The target is an acyl carrier protein phosphodiesterase from Marinilabiliaceae, or possibly one domain of it: MNFLAHIYLSGNPGPLMIGNFIADFVKGKQVERFAPEIQDGIRLHRKIDAFTDSHPVVKQSSVRFKPCYQRYSSVVVDVIYDHFLAKNWQQYSPVPLHTYVSQVHTYLLKNYFVLPNRVKGFLPFLIKSRRLENYQHMWGIQKSLSLMANHSSLPAESECGMKIMSEQYAALEKEFKFFFTELRQMVEKELAK

The starting design is a minibinder of 63 residues: MDEDVKYFEELLKKYNKKDVIFLLVALVETEKEFQEILKKLYDNGKLTDDEYNSFKKLGKVYF

Backbone model:
Amino acid sequence: MNFLAHIYLSGNPGPLMIGNFIADFVKGKQVERFAPEIQDGIRLHRKIDAFTDSHPVVKQSSVRFKPCYQRYSSVVVDVIYDHFLAKNWQQYSPVPLHTYVSQVHTYLLKNYFVLPNRVKGFLPFLIKSRRLENYQHMWGIQKSLSLMANHSSLPAESECGMKIMSEQYAALEKEFKFFFTELRQMVEKELAK
Amino acid sequence: MDEDVKYFEELLKKYNKKDVIFLLVALVETEKEFQEILKKLYDNGKLTDDEYNSFKKLGKVYF
């Protein structure tokens, strides 16, 4: 899953959400430097990723993108699934997406100085662009894939990827909705422990 | 504006300058607001000439 799903699954903005948001930038024993609830968020992020990466429905979605993205197809599906979360947001939250994203931005900025250096560097761009809110739009997804290609090993195939997403839209949305129901149940059980 | 400048001046006493200026970028809506606050921080002696000239460039990157 990408940024929006991880933030949403952490519940209301809080230390758990911070941990989930920053997890990809925290390596090994660095986890121990954070407050206990932030550490819980880092662990939750990794459990979400493990559940997602092994899920047969997610693999079904990923196969659709292999012509464009080969071994990076699962990374692309993470972004595509955040589109369906944002597009269908009212089915998952009573708070409007615009308001929810603003609340998340405010909480991250209140805790700005505890964030890893790399997160501090990209957070102003994430906030100014409203990238998380724009996931609800096809152009927002294409822009996200293009940015990832410029700053990572992701192939610069956003036109190819968007064509597949458009042609397979209803199937991908059905796969997302089924998967996300199961993911929410897994996270709910995890947080009840 | 003066309350905003004072807020960032207090942060500069506690935290790394680059981190404080990136927070400023995130909190203001326009490049105009960014450059106005940055200039006042510089005029109040909180930034060196080299720091001010370097940080001014963030306006084009993030706005």

The site is a helical surface of the target where L109, Y112, F113, P124, F125 and I127 form a largely hydrophobic patch, accompanied by K120 and K128. The binder presents its second helix to this patch, with further contacts from its first helix, nearby loops and its C-terminal end. Each variant is made from the best design so far, called the parent. All structures and outcomes here are computed, and none is confirmed by experiment.

## Variant 1: D19E+V25W

Both changes lie in the binder's second helix. D19 rests against target F113 and forms a salt bridge with target K120, while V25 hydrogen-bonds to target K128 through its backbone. Predicted binding affinity following D19E+V25W turns out lower.

E19 keeps the salt bridge but leaves F113. W25 keeps the backbone bond and spreads over target P124, F125 and K128, yet binder F22 loses target G121, and binder Y62 loses both G121 and P124. The large indole may gain its contacts by displacing its neighbors, although E19 could share the blame.

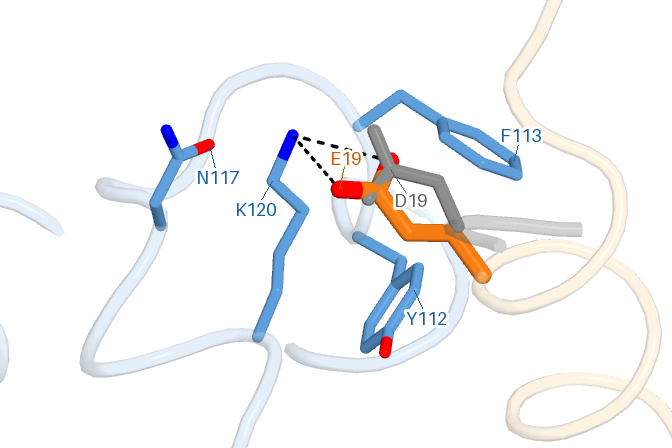
D19E is shown with the old side chain in gray, the new one in orange, and target Y112, F113, N117 and K120 in blue. Each close-up shows one of several predicted models, with close polar atoms joined by dashes; the text goes by what most predictions agree on, which may be fewer bonds.

## Variant 2: Y15W+V25D

Binder Y15, in the loop before the second helix, lies against target F113. It becomes tryptophan, and V25, whose backbone binds target K128, becomes aspartate. Predicted affinity for the target after Y15W+V25D is greatly reduced.

The binder cannot be placed reliably, so its new contacts are unknown. An aspartate near target P124 may shed water without compensation, or the tryptophan may fit poorly beside F113.

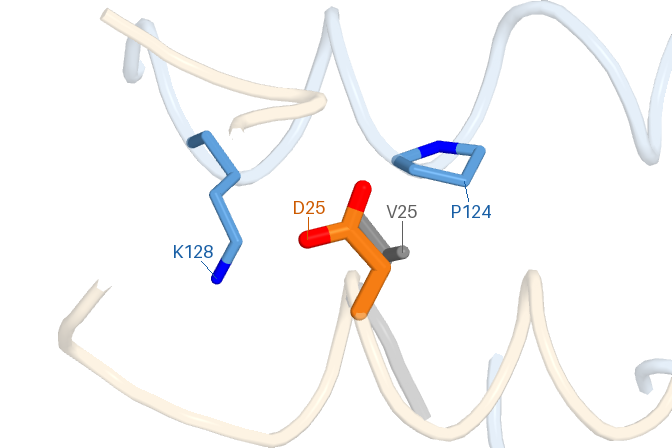
V25D is overlaid on the parent's pose beside target P124 and K128.

## Variant 3: F22D+L27A

In the second helix, binder F22 touches target G121, and binder L27 only grazes target L109. When F22D+L27A is introduced into the parent, modelled binding declines.

D22 contacts target P124 instead, A27 remains at the margin, and binder Y62 loses its hydrogen bond to the G121 backbone. A carboxylate against the nonpolar proline ring is a plausible cost, but its effect cannot be separated from that of shortening residue 27.

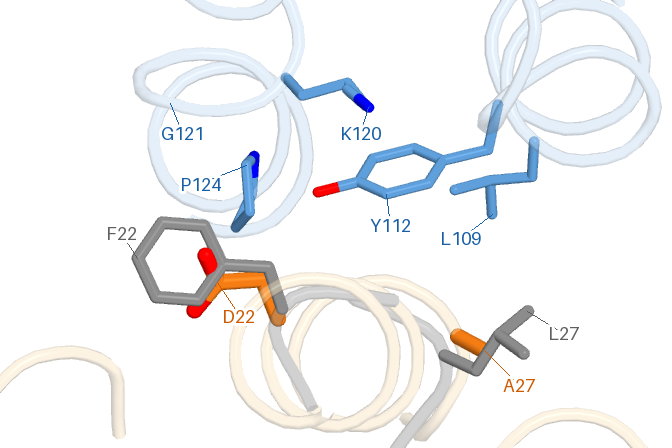
F22D+L27A is shown with target L109, Y112, K120, G121 and P124.

## Variant 4: V20I+A26D

Binder V20 contacts target F113, and farther along the second helix the methyl group of A26 sits against target L109 and P124. The computed interaction made by the V20I+A26D variant is far weaker than the parent's.

No dependable arrangement of the complex emerges. V20I adds only a methylene group, whereas A26D puts a charge against a hydrophobic surface, which makes it the likelier cause on chemical grounds.

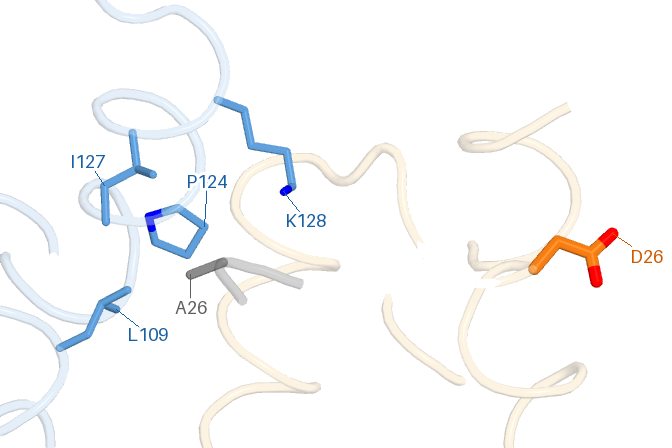
A26D is overlaid on the parent's pose among target L109, P124, I127 and K128.

## Variant 5: D19E+A26E

Glutamate replaces both binder D19, the partner of target F113 and K120, and binder A26, which meets target L109 and P124. In the computational screen, D19E+A26E is predicted to weaken binding greatly.

The binder's placement is again uncertain. D19E allows a defined complex in variant 1, so suspicion falls on position 26, where glutamate probably brings both unwanted charge and excess size.

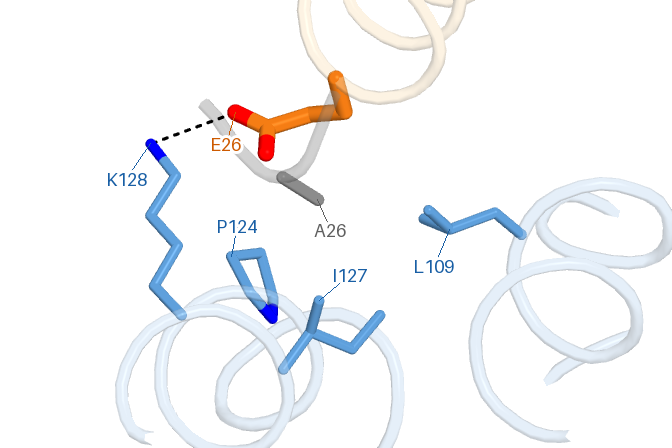
A26E is shown with target L109, P124, I127 and K128.

## Variant 6: L11F+Y15R

Binder L11, in the first helix, and Y15, in the following loop, both lean on target F113. Binding affinity following L11F+Y15R is predicted to be lower.

F11 and R15 still reach F113, but binder L23 loses contact with target L109. The new side chains may nudge the second helix out of place, and either could be responsible.

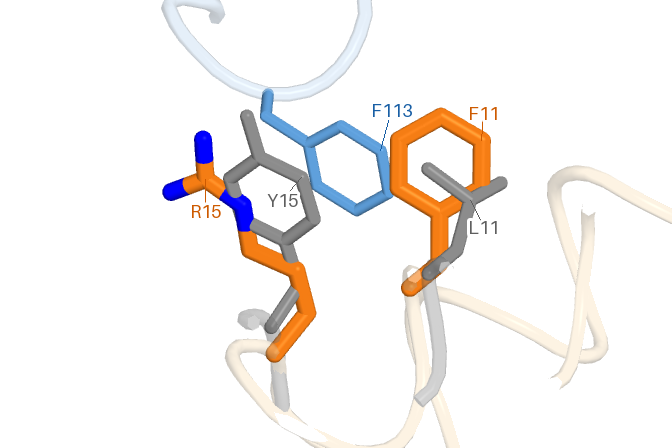
L11F+Y15R is shown around target F113.

## Variant 7: L23I+F63W

From the middle of the second helix, binder L23 spans target L109, Y112 and F113. The binder's terminal F63 lies against target K128. Modelled affinity for the target after L23I+F63W is sharply reduced.

W63 retains K128, but I23 no longer reaches L109, and binder L11 and V20 both come away from F113. Binder D19 picks up Y112, and binder F22 moves from target G121 to P124. Isoleucine branches closer to the backbone than leucine, and that shape may disturb the whole cluster around F113, though a contribution from W63 is possible.

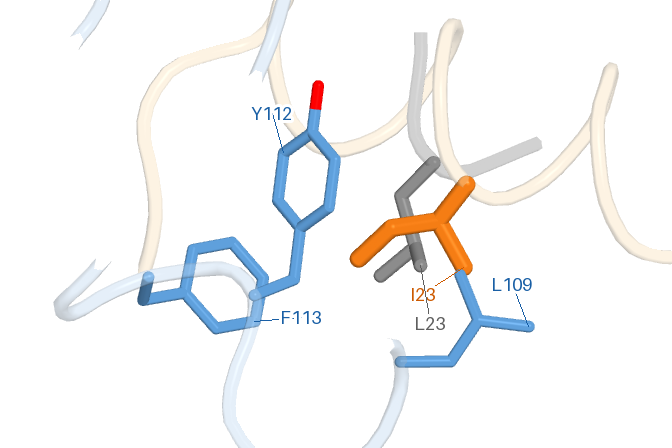
L23I is shown facing target L109, Y112 and F113.

## Variant 8: V25L+Q35E

Binder V25 holds target K128 through its backbone, while Q35, in the third helix, has no persistent contact with the target. When V25L+Q35E is introduced into the parent, predicted binding holds roughly steady.

L25 preserves the hydrogen bond, E35 stays out of the interface, and binder F22 adds a contact with target P124. A bond made by the main chain can plausibly survive the exchange of one aliphatic side chain for another.

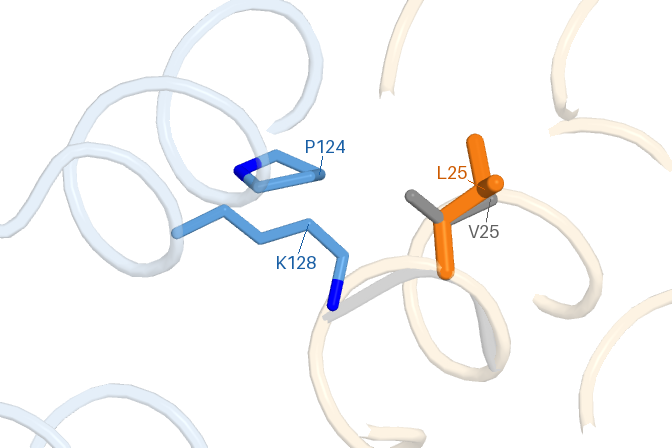
V25L is shown beside target P124 and K128.

## Variant 9: Y15L+A26F

Leucine replaces binder Y15 next to target F113, and phenylalanine replaces binder A26 next to target L109 and P124. The modelled interaction made by the Y15L+A26F variant loses much of its strength against the parent.

There is no trustworthy pose to inspect. Since phenylalanine is uncharged, limited room at position 26 would explain this result together with those for aspartate and glutamate. Each comes with a second change, however, so this remains an inference.

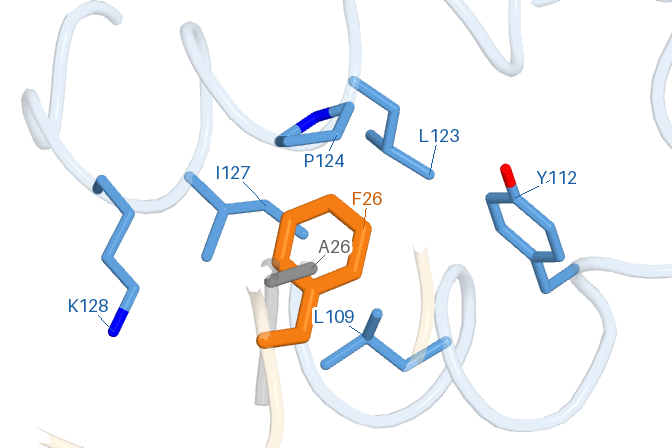
A26F is shown among target L109, Y112, L123, P124, I127 and K128.

## Variant 10: Y15I+F22M

Two aromatic residues of the binder are replaced: Y15, which touches target F113, and F22, which touches target G121. In the screen, Y15I+F22M is predicted to weaken binding severely.

The complex is too uncertain for contacts to explain the loss. As in variant 9, position 15 becomes aliphatic, so F113 may prefer a flat ring of moderate size as its neighbor. An effect of M22 cannot be excluded.

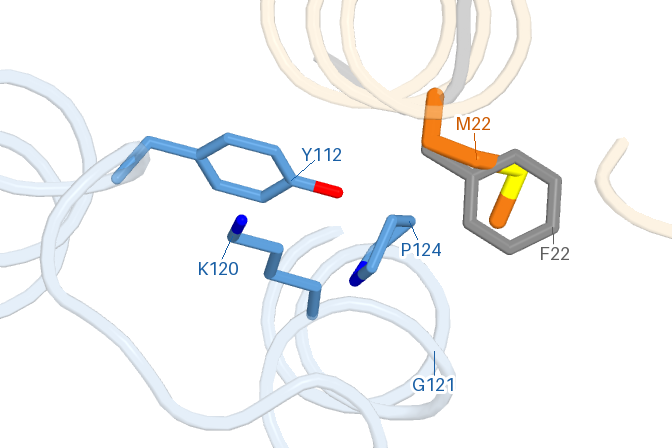
F22M is shown with target Y112, K120, G121 and P124.

## Variant 11: Y15H+D19H

Histidine replaces binder Y15 and D19, which both contact target F113, with D19 also pairing with target K120. Computed binding affinity following Y15H+D19H turns out essentially unchanged.

H15 stays against F113, while H19 touches only K120 and makes no salt bridge. Binder F22 gains target P124, and binder Y62 loses its hydrogen bond to target G121. The imidazole seems an adequate substitute for the tyrosine ring, and the salt bridge appears dispensable here.

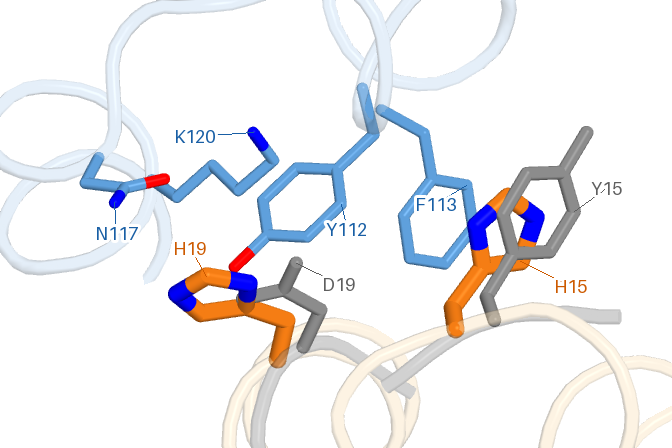
Y15H+D19H is shown with target Y112, F113, N117 and K120.

## Variant 12: Y15H+V25I

Binder Y15, beside target F113, again becomes histidine, and V25, with its backbone bond to target K128, becomes isoleucine. Predicted affinity for the target after Y15H+V25I is about the same.

Both contacts persist, and binder F22 again reaches target P124. This supports the view that a modest ring serves at position 15 and that similar aliphatic residues are interchangeable at 25. The starting design remains the parent.

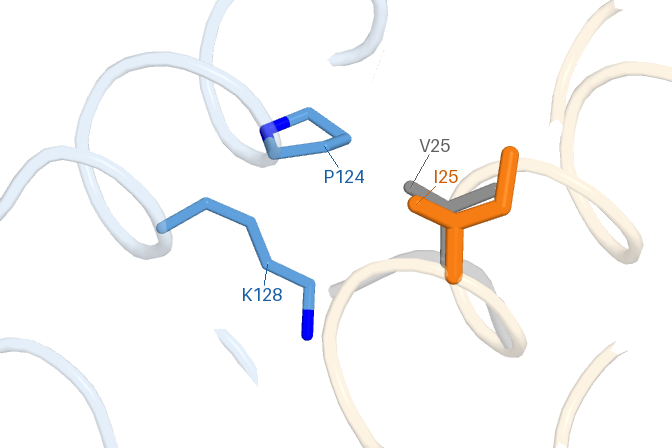
V25I is shown beside target P124 and K128.

## Variant 13: V25L+F63L

Binder V25 and F63 both engage target K128, the first by a backbone hydrogen bond and the second by packing. When V25L+F63L is introduced into the parent, computed binding stays about level.

The leucines keep these interactions, the backbone of binder A26 also bonds to K128, and binder F22 gains target P124. Packing against the lysine apparently needs no aromatic ring, and the added contacts bring no clear predicted benefit.

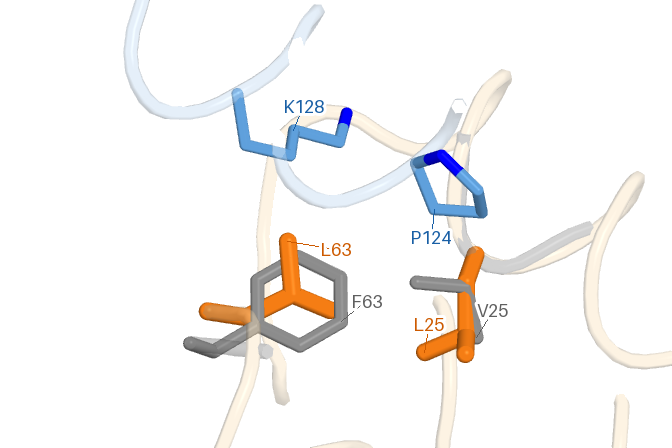
V25L+F63L is shown with target P124 and K128.

## Variant 14: F22N+L27S

Neutral polar residues replace binder F22, which lies on target G121, and L27, which just brushes target L109. The predicted interaction made by the F22N+L27S variant gains strength over the parent, and this variant becomes the new parent.

N22 contacts target P124, S27 remains peripheral, and binder Y62 loses its hydrogen bond to G121. Variant 3 shows the same pattern with the opposite outcome, so contacts do not explain the gain. A neutral amide may suit the proline surface better than a carboxylate does, or serine may be preferable at 27.

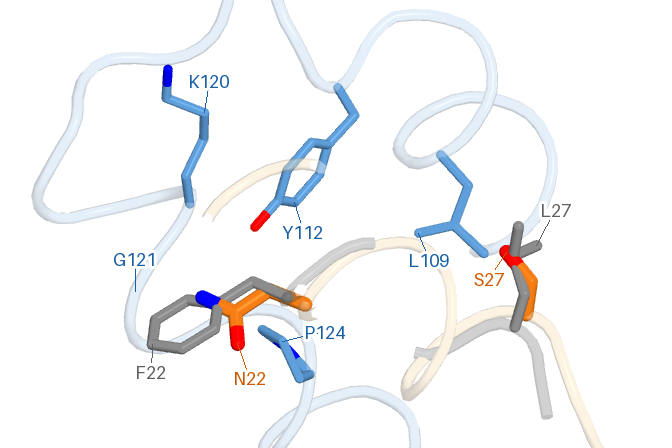
F22N+L27S is shown with target L109, Y112, K120, G121 and P124.

## Variant 15: F8H+L23Y

Binder F8, in the first helix, makes no lasting target contact, whereas L23 meets target L109, Y112 and F113. In the screen, F8H+L23Y is predicted to strengthen binding, and both changes join F22N+L27S in the parent.

Y23 keeps all of leucine's partners, H8 remains outside the interface, and binder A26 loses L109. The tyrosine ring may cover this partly aromatic patch more fully. Its location makes it the likelier source of the gain, although H8 could act indirectly through the fold.

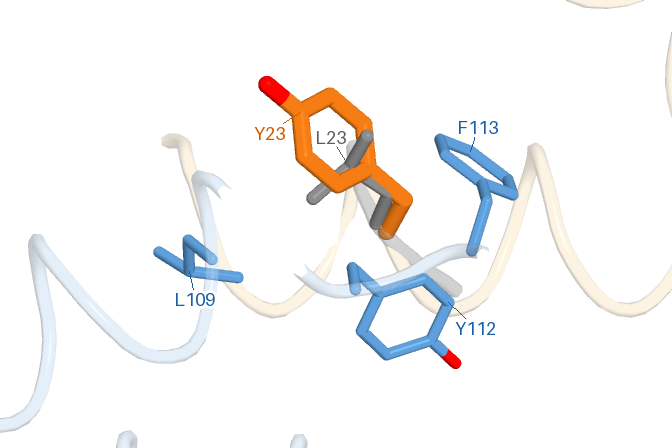
L23Y is shown facing target L109, Y112 and F113.

## Variant 16: Y15H+N22A

In this parent, binder Y15 rests on target F113 and binder N22 on target P124. Predicted binding affinity following Y15H+N22A turns out about the same, so the parent is retained.

H15 maintains its contact, while A22 only skims target Y112 and P124. The amide at 22 therefore seems unnecessary, suggesting that the gain in variant 14 owes more to removing phenylalanine or to changing residue 27.

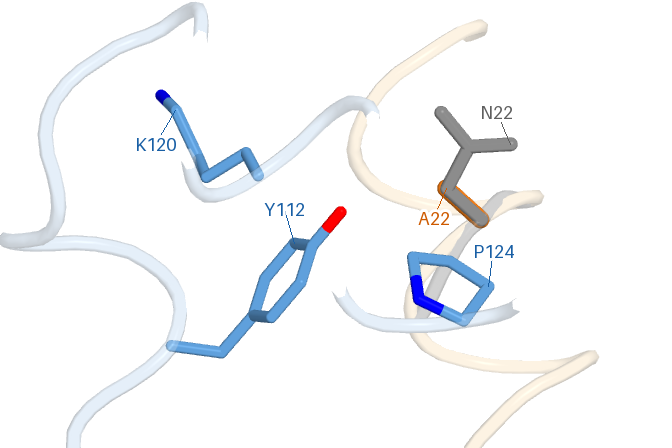
N22A is shown with target Y112, K120 and P124.

## Variant 17: V28S+Y62I

Binder V28, in the loop after the second helix, bonds to target K128 through its backbone. Y62, in the fourth helix, lies against target P124, F125 and K128 in this parent. Expected affinity for the target after V28S+Y62I is essentially unchanged, and neither change is kept.

S28 preserves the backbone bond, and I62 keeps F125 and K128 while losing P124. Another backbone bond to K128 passes from binder V25 to A26. This end of the site seems adaptable, probably because the main chain supplies its hydrogen bonds.

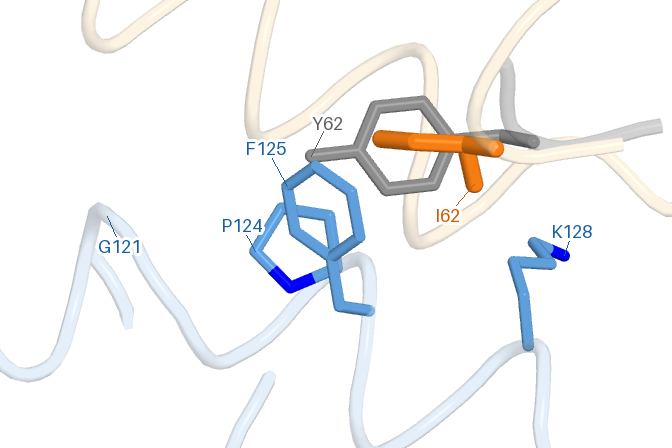
Y62I is shown with target G121, P124, F125 and K128.

## The resulting design

The best design is variant 15, which carries F8H+F22N+L23Y+L27S. It has a confidently modelled interface and is predicted to bind far better than the starting design.

Its sequence is: MDEDVKYHEELLKKYNKKDVINYLVASVETEKEFQEILKKLYDNGKLTDDEYNSFKKLGKVYF

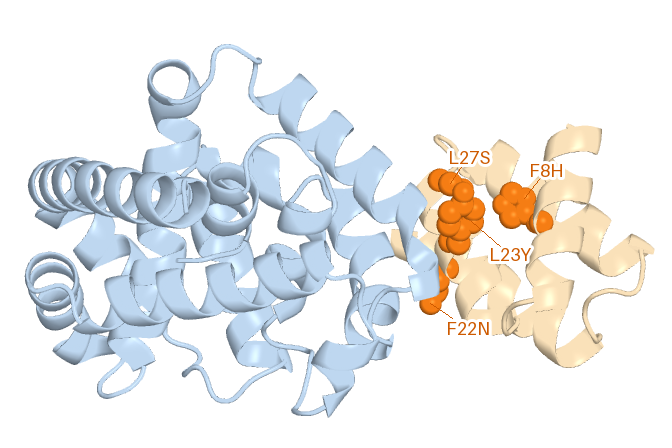
The whole complex is shown with the target in pale blue, the binder in pale orange, and side chains that differ from the start as orange spheres.

## What the target favors

The predictions favor a hydrophobic center in which binder position 23 reaches across target L109, Y112 and F113. Leucine does this, as does the tyrosine of the best design, while isoleucine falls short of L109. Binder L11, V20 and a moderate ring at 15, either tyrosine or histidine, complete the cluster around F113. Position 26, against target P124, is best left as alanine.

Around this center, target K128 takes hydrogen bonds from the binder's backbone near positions 25 to 28, with valine, leucine or isoleucine acceptable at 25. Binder positions 62 and 63 cover target F125 and K128 with either aromatic or aliphatic side chains. Position 19 can meet target K120 as aspartate or histidine, and a small neutral residue at 22 is favored in combination with serine at 27.

Because every change is tested in a pair, the cautions about single positions are inferences. The predictions argue most consistently against charged or bulky residues at 26. They also disfavor variants with tryptophan, arginine or an aliphatic residue at 15, aspartate at 22, isoleucine at 23, and tryptophan or aspartate at 25.